# Substitutions in a nanobody against a Post-SET domain-containing protein

The target was a Post-SET domain-containing protein from an Actinomycetes bacterium.

Target sequence: MIERKTVGNQVVVDERSARLAANEAVFRAGNELIGKATRGLSDRTEFLCECGDPHCFRRVELSAEEYEAVRSHPARFLVVPGHEDLTAGEVVVEERGQWTVVEKRGGEREIVERSNPRAS

Starting nanobody, numbered sequentially: DVQLVESGGGSVQAGGSLRLSCAASGRTSDILLMAWFRQAPGKEREFVVAIDTSDGSTSYADSVKGRFTISVDNAKDTVYLQMNSLKPEDTAVYYCAALALYRETLSAFFYWGLGTQVTVSS

A model of the two together, with the target as the first chain:
């Protein structure tokens, strides 16, 4: 859920949360390309952390099946444990020890759904 | 390794246009995605646009849609960012980025350029 602030009678979308969502979407796009390029070549693949910090170079290792489970939902993202940002309109939906799955809610969800490479 | 060099930055008045270039060298055939980010004074670096180098599909940040256009030459060694209808809010250092996947190791790396300054005065 986007944290909304009221200024006068207007609702303002939090700029920080919108920036993070847009950054996360680009790392998701990168992971889609990694997954496509490595399919059938290895049982497990190192994917980028999708936490939205452009200085994060951490990776998480998943099987193709595990990665596809994350991508089956248009607003879910894969992060290193502890890289989730619950103040940025997301909730934890899965904790796997080696990676965490978060789901964007509220207005940030619209941002990441518009840029979803698998939009159908 | 991949090296990225940005150029084309400068100063313009609001409503003006600039075209940025990012020349890639090194293992450019391993590049899967190229992108532009920007960092305004006192703010964190933020996504602007990305292009899948294999099929040309693009993704734009909402704040630049309709004003900015990314393009790639046929060799996929250089990307351009055409910036039209510039606003003072577009003032930032613009960074080129590339995602490369090395098939011999199945390892992916995200590379950054050093950035180019764009200043839009009112």
């Amino acid at each position: 859920m986007i944290e909304r602030k009221t200024v006068g009678n207007q609702v303002v979308v939090d700029e920080r949360s919108a920036r993070l969502a847009a950054n996360e979407a680009v790392f998701r796009a990168g992971n889609e390309l990694i997954g496509k390029a490595t399919r059938g070549l290895s049982d497990r693949t190192e994917f980028l952390c999708e936490c939205g910090d452009p200085h994060c170079f951490r990776r998480v290792e998943l099987s193709a099946e595990e990665y596809e489970a994350v991508r089956s939902h248009p607003a879910r993202f894969l992060v290193v444990p502890g890289h989730e940002d619950l103040t940025a309109g997301e909730v934890v939906v899965e904790e796997r020890g080696q990676w965490t799955v978060v789901e964007k809610r509220g207005g940030e969800r619209e941002i990441v759904e518009r840029s979803n490479p698998r939009a159908s | 390794d991949v090296q990225l060099v940005e150029s084309g930055g400068g100063s313009v008045q609001a409503g003006g246009s600039l075209r940025l270039s990012c020349a890639a060298s090194g293992r450019t055939s391993d590049i899967l995605l190229m992108a532009w980010f920007r960092q305004a004074p006192g703010k964190e670096r933020e996504f602007v646009v990305a292009i899948d180098t294999s099929d040309g599909s693009t993704s734009y940040a909402d704040s630049v849609k309709g004003r900015f256009t990314i393009s790639v030459d046929n060799a996929k060694d250089t990307v351009y960012l055409q910036m039209n209808s510039l606003k003072p809010e577009d003032t930032a250092v613009y960074y080129c980025a590339a995602l490369a996947l090395y098939r011999e190791t199945l390892s992916a790396f995200f590379y950054w350029g050093l950035g180019t300054q764009v200043t839009v005065s009112s």

All structures were modeled, so every effect on binding is a prediction rather than a measurement.

## L101→I

Here L101→I sharply lowered predicted binding. In the binder's CDR3, L101 had packed against the target's helical residues A37 and T38. Isoleucine kept both contacts and added I34, so the contacts did not explain the loss. The starting design remained the current lead.

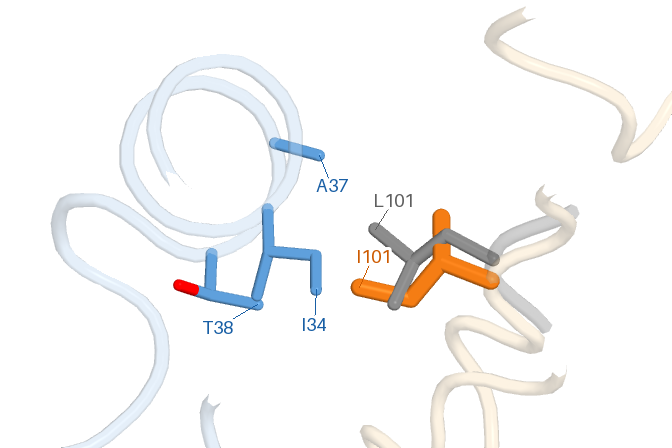
L101→I near target I34, A37 and T38, with the old side chain gray, the new one orange and target residues blue. Dashes in these pictures mark polar contacts in a single prediction; the text goes by what most predictions agree on, which may be fewer bonds.

## L101→W

L101→W rendered the binder more potent at binding the target in the model. Tryptophan retained target A37 and T38, reached I34, L41 and T45, and hydrogen-bonded to T45. Binder L106 also gained contacts with target S42 and T45, although binder A108 lost I34. The broad ring probably covered surface beyond leucine's reach. This variant became the current lead.

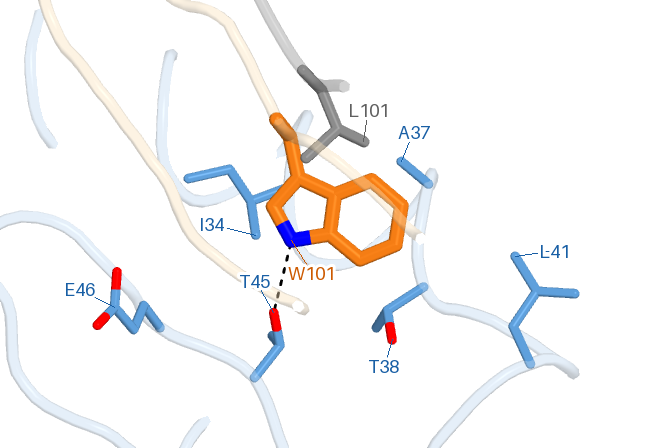
L101→W with target I34, A37, T38, L41 and T45.

## F110→K

Within the binder, the F110→K change greatly decreased its predicted affinity. F110, in CDR3, had rested against F27 on the target helix, whereas the lysine variant could not be placed reliably. A charged side chain was probably a poor partner for that aromatic surface.

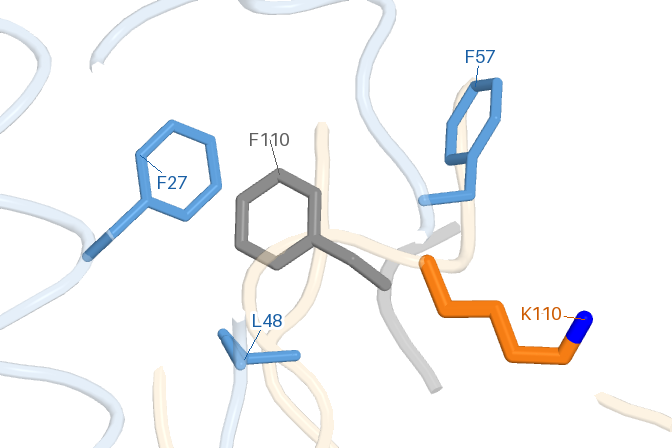
F110→K, overlaid on the earlier pose, with target F27, L48 and F57.

## D52→N

The computed effect of D52→N on binding was neutral. Both side chains at this CDR2 position touched target L33, suggesting that the contact did not need a negative charge. Elsewhere, binder R103 gained a hydrogen bond to the target's A37 backbone, while binder L106 lost target S42. The current lead kept D52.

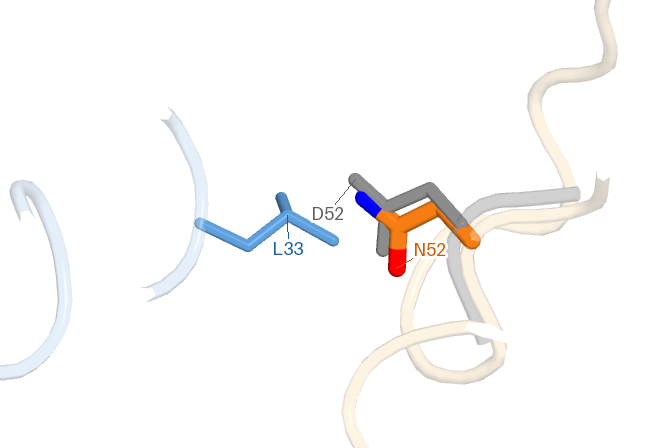
D52→N beside target L33.

## A108→P

Here A108→P kept predicted binding about steady. In CDR3, A108 had touched target E46 and made backbone hydrogen bonds to the strand residues E46 and R59. Proline, which has no backbone NH, kept only the bond to R59 but packed against I34, E46, L48 and R59. Binder S107 gained a hydrogen bond to target E46, and binder W101 lost its packing with T45. These changes may have canceled out, and proline was not retained.

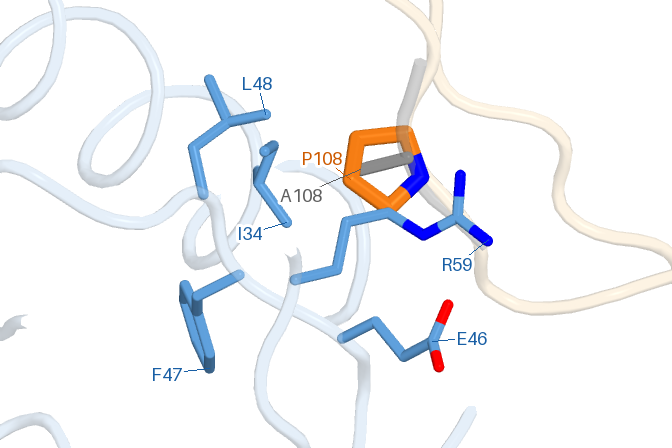
A108→P among target I34, E46, L48 and R59.

## L106→K

L106→K was predicted to render the binder far less potent at binding the target. L106, in CDR3, had packed against target S42 and T45, with backbone hydrogen bonds to T45 and E46. The variant adopted a different pose, in which K106 touched target D43 and its backbone bonded to S42, D43 and R44. The new bonds apparently did not compensate for the lost arrangement.

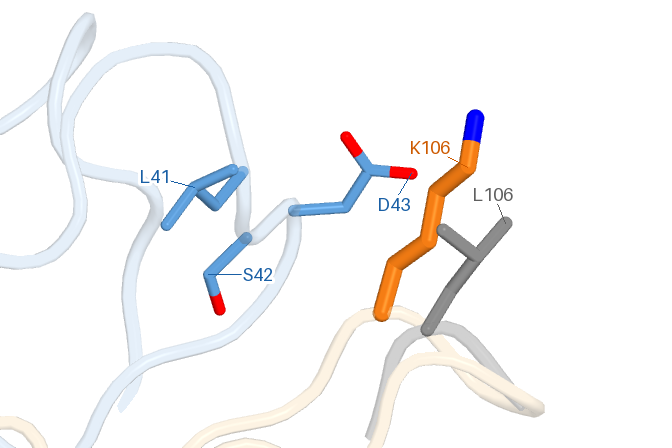
L106→K near target L41, S42 and D43, with the old binder overlaid on the new pose.

## L32→F and D52→S

Within the binder, the paired L32→F and D52→S changes greatly decreased its modeled affinity. L32 in CDR1 had contacted target L33 and I34, and D52 in CDR2 had contacted target L33. The variant had no dependable bound structure. A bulkier residue at 32 or a shorter one at 52 could have upset the fit, but their effects could not be separated.

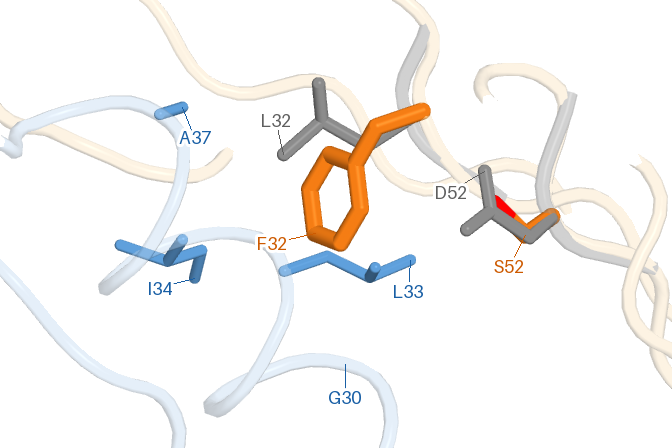
L32→F and D52→S, overlaid on the earlier pose, with target G30, L33, I34 and A37.

## F110→M

The predicted effect of F110→M on binding was negative, though less severe than that of lysine. Methionine still packed against target F27, as phenylalanine had. A flexible nonpolar chain presumably matched that ring less well than another flat ring did, and F110 stayed.

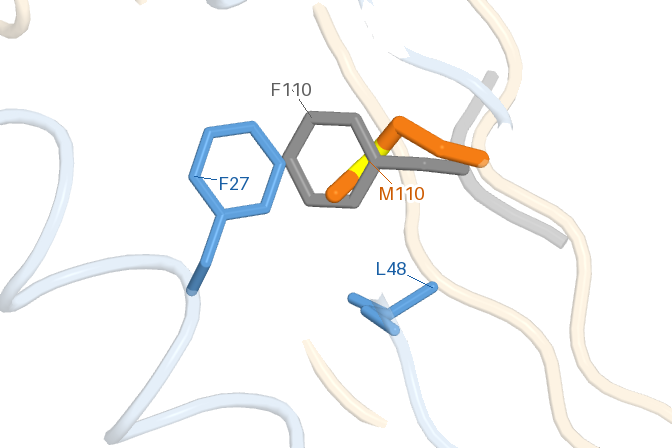
F110→M beside target F27 and L48.

## L106→E

Here L106→E sharply lowered computed binding. Leucine's contacts with target S42, T45 and E46 gave way to an uncertain placement of the whole binder. With both charges now disfavored, the likeliest reading was that this CDR3 position needed nonpolar packing.

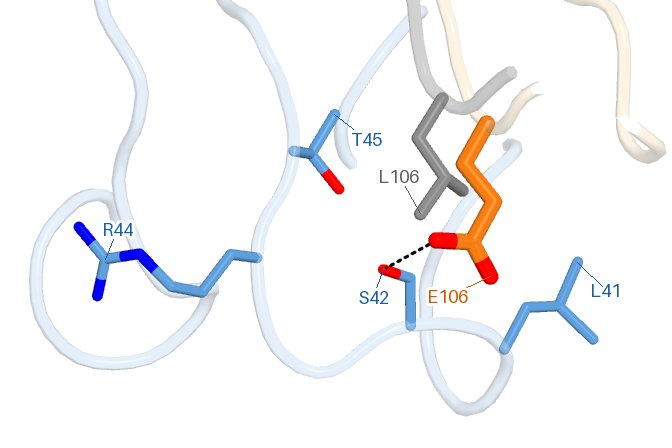
L106→E near target L41, S42, R44 and T45.

## L33→R

L33→R rendered the binder far less potent at binding the target, according to the prediction. The binder's L33, in CDR1, had packed against the target's own L33, and no reliable complex emerged with arginine. A long, charged side chain probably could not replace that hydrophobic pairing.

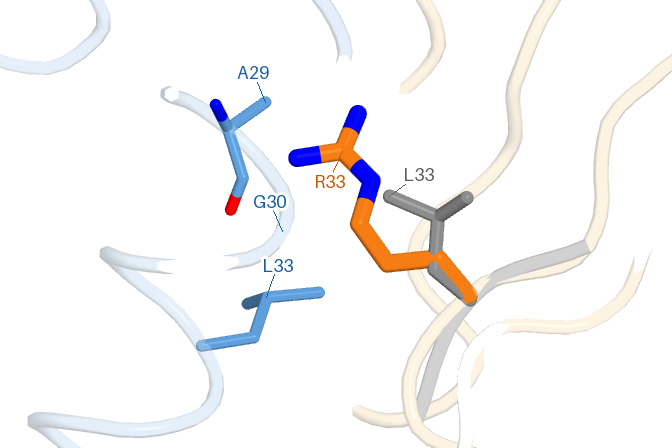
Binder L33→R, overlaid on the earlier pose, with target A29, G30 and L33.

## R103→K

Within the binder, the R103→K change did not appreciably alter its predicted affinity. Either residue at this CDR3 position lay against L41 in a target loop. Both offer a hydrocarbon stem and a positive tip, which may explain the tolerance. The current lead kept R103.

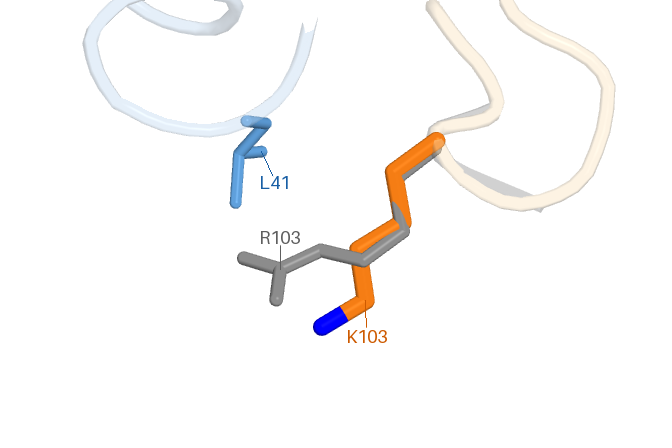
R103→K beside target L41.

## S107→D

The modeled effect of S107→D on binding was strongly negative. S107, in CDR3, had only grazed target T45 and E46, but aspartate brought a negative charge close to that glutamate. Binder W101 and L106 lost their packing with target T45, and framework E44 lost target R19, although binder A108 regained I34. Repulsion plausibly unsettled the loop.

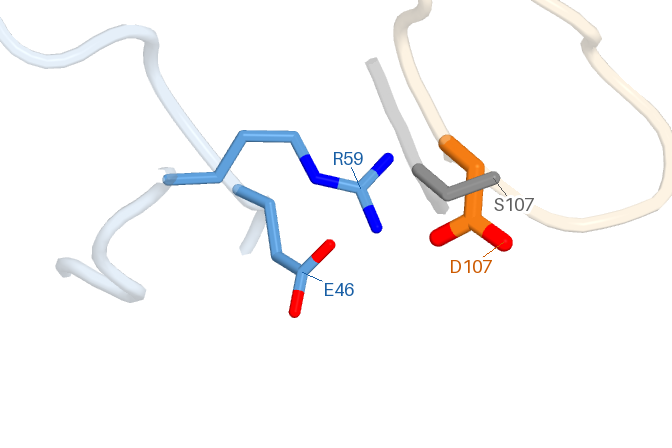
S107→D near target E46 and R59.

## A108→W

Here A108→W raised predicted binding. Where alanine had packed only against target E46, tryptophan contacted I34, E46, F47, L48, F57 and R59. It kept the backbone hydrogen bond to R59, and its side chain bonded to the target's E46 backbone. Binder L106 gained target L41 and binder F110 gained F57, while binder W101 lost I34 and T45.

The ring seemed to fill a largely hydrophobic space between helix and strands more completely than alanine or proline could. This variant became the current lead.

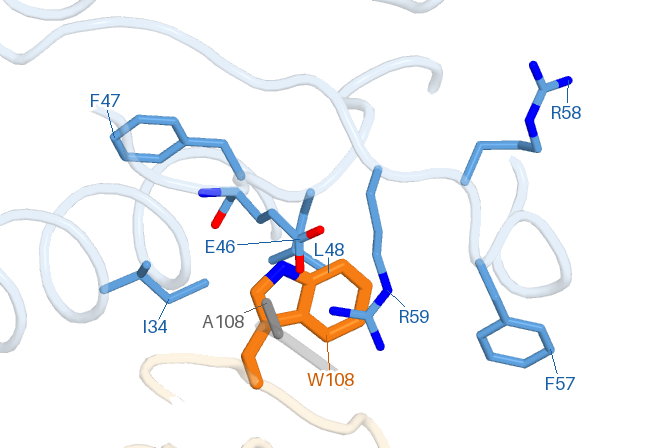
A108→W among target I34, E46, F47, L48, F57 and R59.

## T53→V and S107→R

Together, T53→V and S107→R were predicted to render the binder more potent at binding the target. Position 53, in CDR2, made no persistent target contact with either residue. Serine at 107 had only brushed target E46 and R59, whereas arginine packed against both and formed a salt bridge with E46, despite the nearby positive charge of R59. Binder W108 shifted its hydrogen bond from the backbone of target E46 to that of F47, and framework R45 gained target H55.

The salt bridge offered a plausible explanation, consistent with the aspartate result, but neither substitution was tested alone. Both entered the current lead.

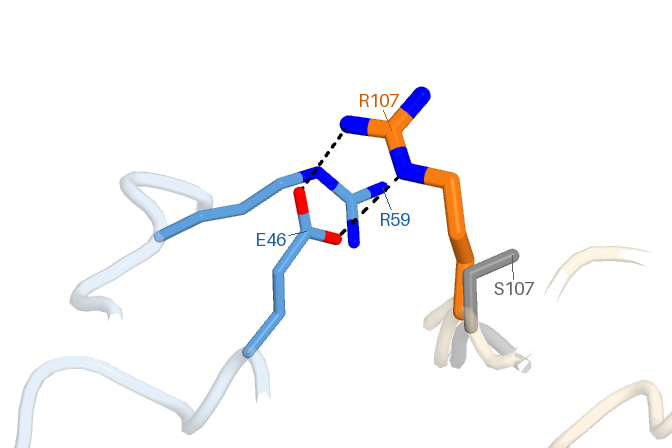
S107→R between target E46 and R59.

## L99→F

Within the binder, the L99→F change greatly decreased its computed affinity. Both residues at this CDR3 position packed against target G30, I34 and L48. However, binder L32 lost target I34, binder R45 lost H55 and binder W101 lost L41, while gaining I34. The larger ring may have displaced its neighbors from a site that leucine already filled.

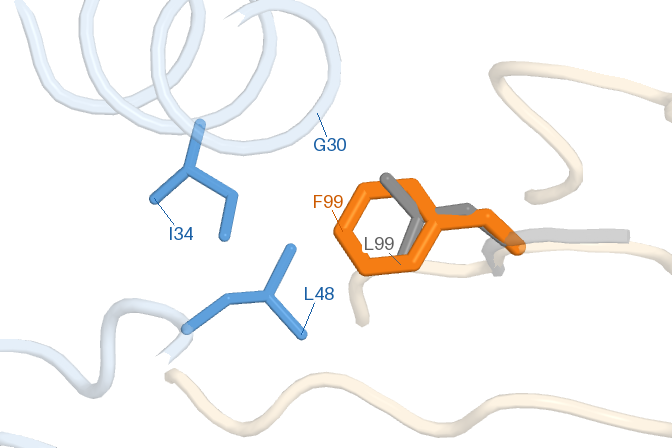
L99→F against target G30, I34 and L48.

## L99→D

The predicted effect of L99→D on binding was strongly negative. Leucine had covered target G30, I34 and L48, but the aspartate variant yielded no credible pose. Burying a carboxylate in that nonpolar site would probably be costly, and the current lead kept L99.

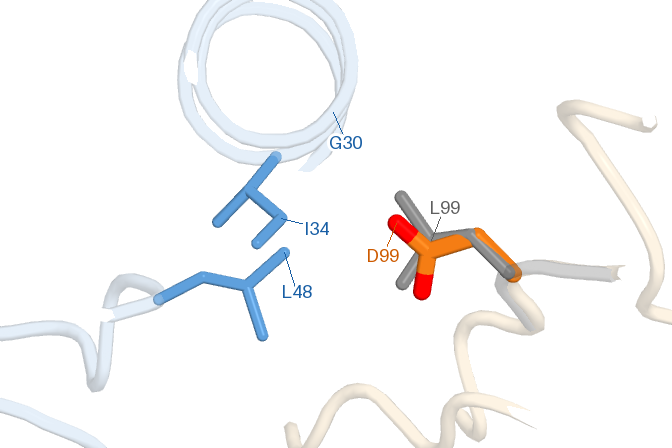
L99→D near target G30, I34 and L48.

## The final design

The best design carried L101→W, A108→W, T53→V and S107→R. It was predicted to bind far better than the starting nanobody, with a confidently modeled interface.

Final sequence: DVQLVESGGGSVQAGGSLRLSCAASGRTSDILLMAWFRQAPGKEREFVVAIDVSDGSTSYADSVKGRFTISVDNAKDTVYLQMNSLKPEDTAVYYCAALAWYRETLRWFFYWGLGTQVTVSS

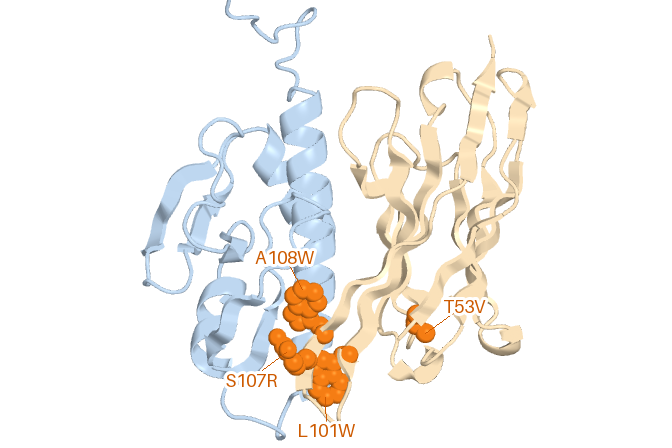
The final complex, with the target pale blue, the binder pale orange and the substituted side chains as orange spheres.

## What the target wants from a binder

The predictions favored a largely hydrophobic CDR3 with large rings at particular sites. These were tryptophan at binder position 101, over target A37, T38 and L41, tryptophan at 108, between target I34 and the strands, and phenylalanine at 110, against target F27 and F57. Leucine was preferred at binder positions 99, 106 and 33, facing target G30, L41 and L33, respectively. Arginine at 107 suited target E46, although its benefit was seen only alongside V53.

The framework also contributed, with binder F47 on target A22, N23 and V26, binder W112 on P54 and F57, and binder D62 paired with R114, but these positions were not varied. Conservative exchanges at binder 52 and 103 made little difference.

The predictions argued against the charges tried at binder 33, 99, 106 and 110, an acid at 107, and the pairing of F32 with S52. Hydrophobicity alone was not enough: isoleucine at 101, phenylalanine at 99 and methionine at 110 all lowered predicted binding, suggesting that each side chain also had to match the shape of its site.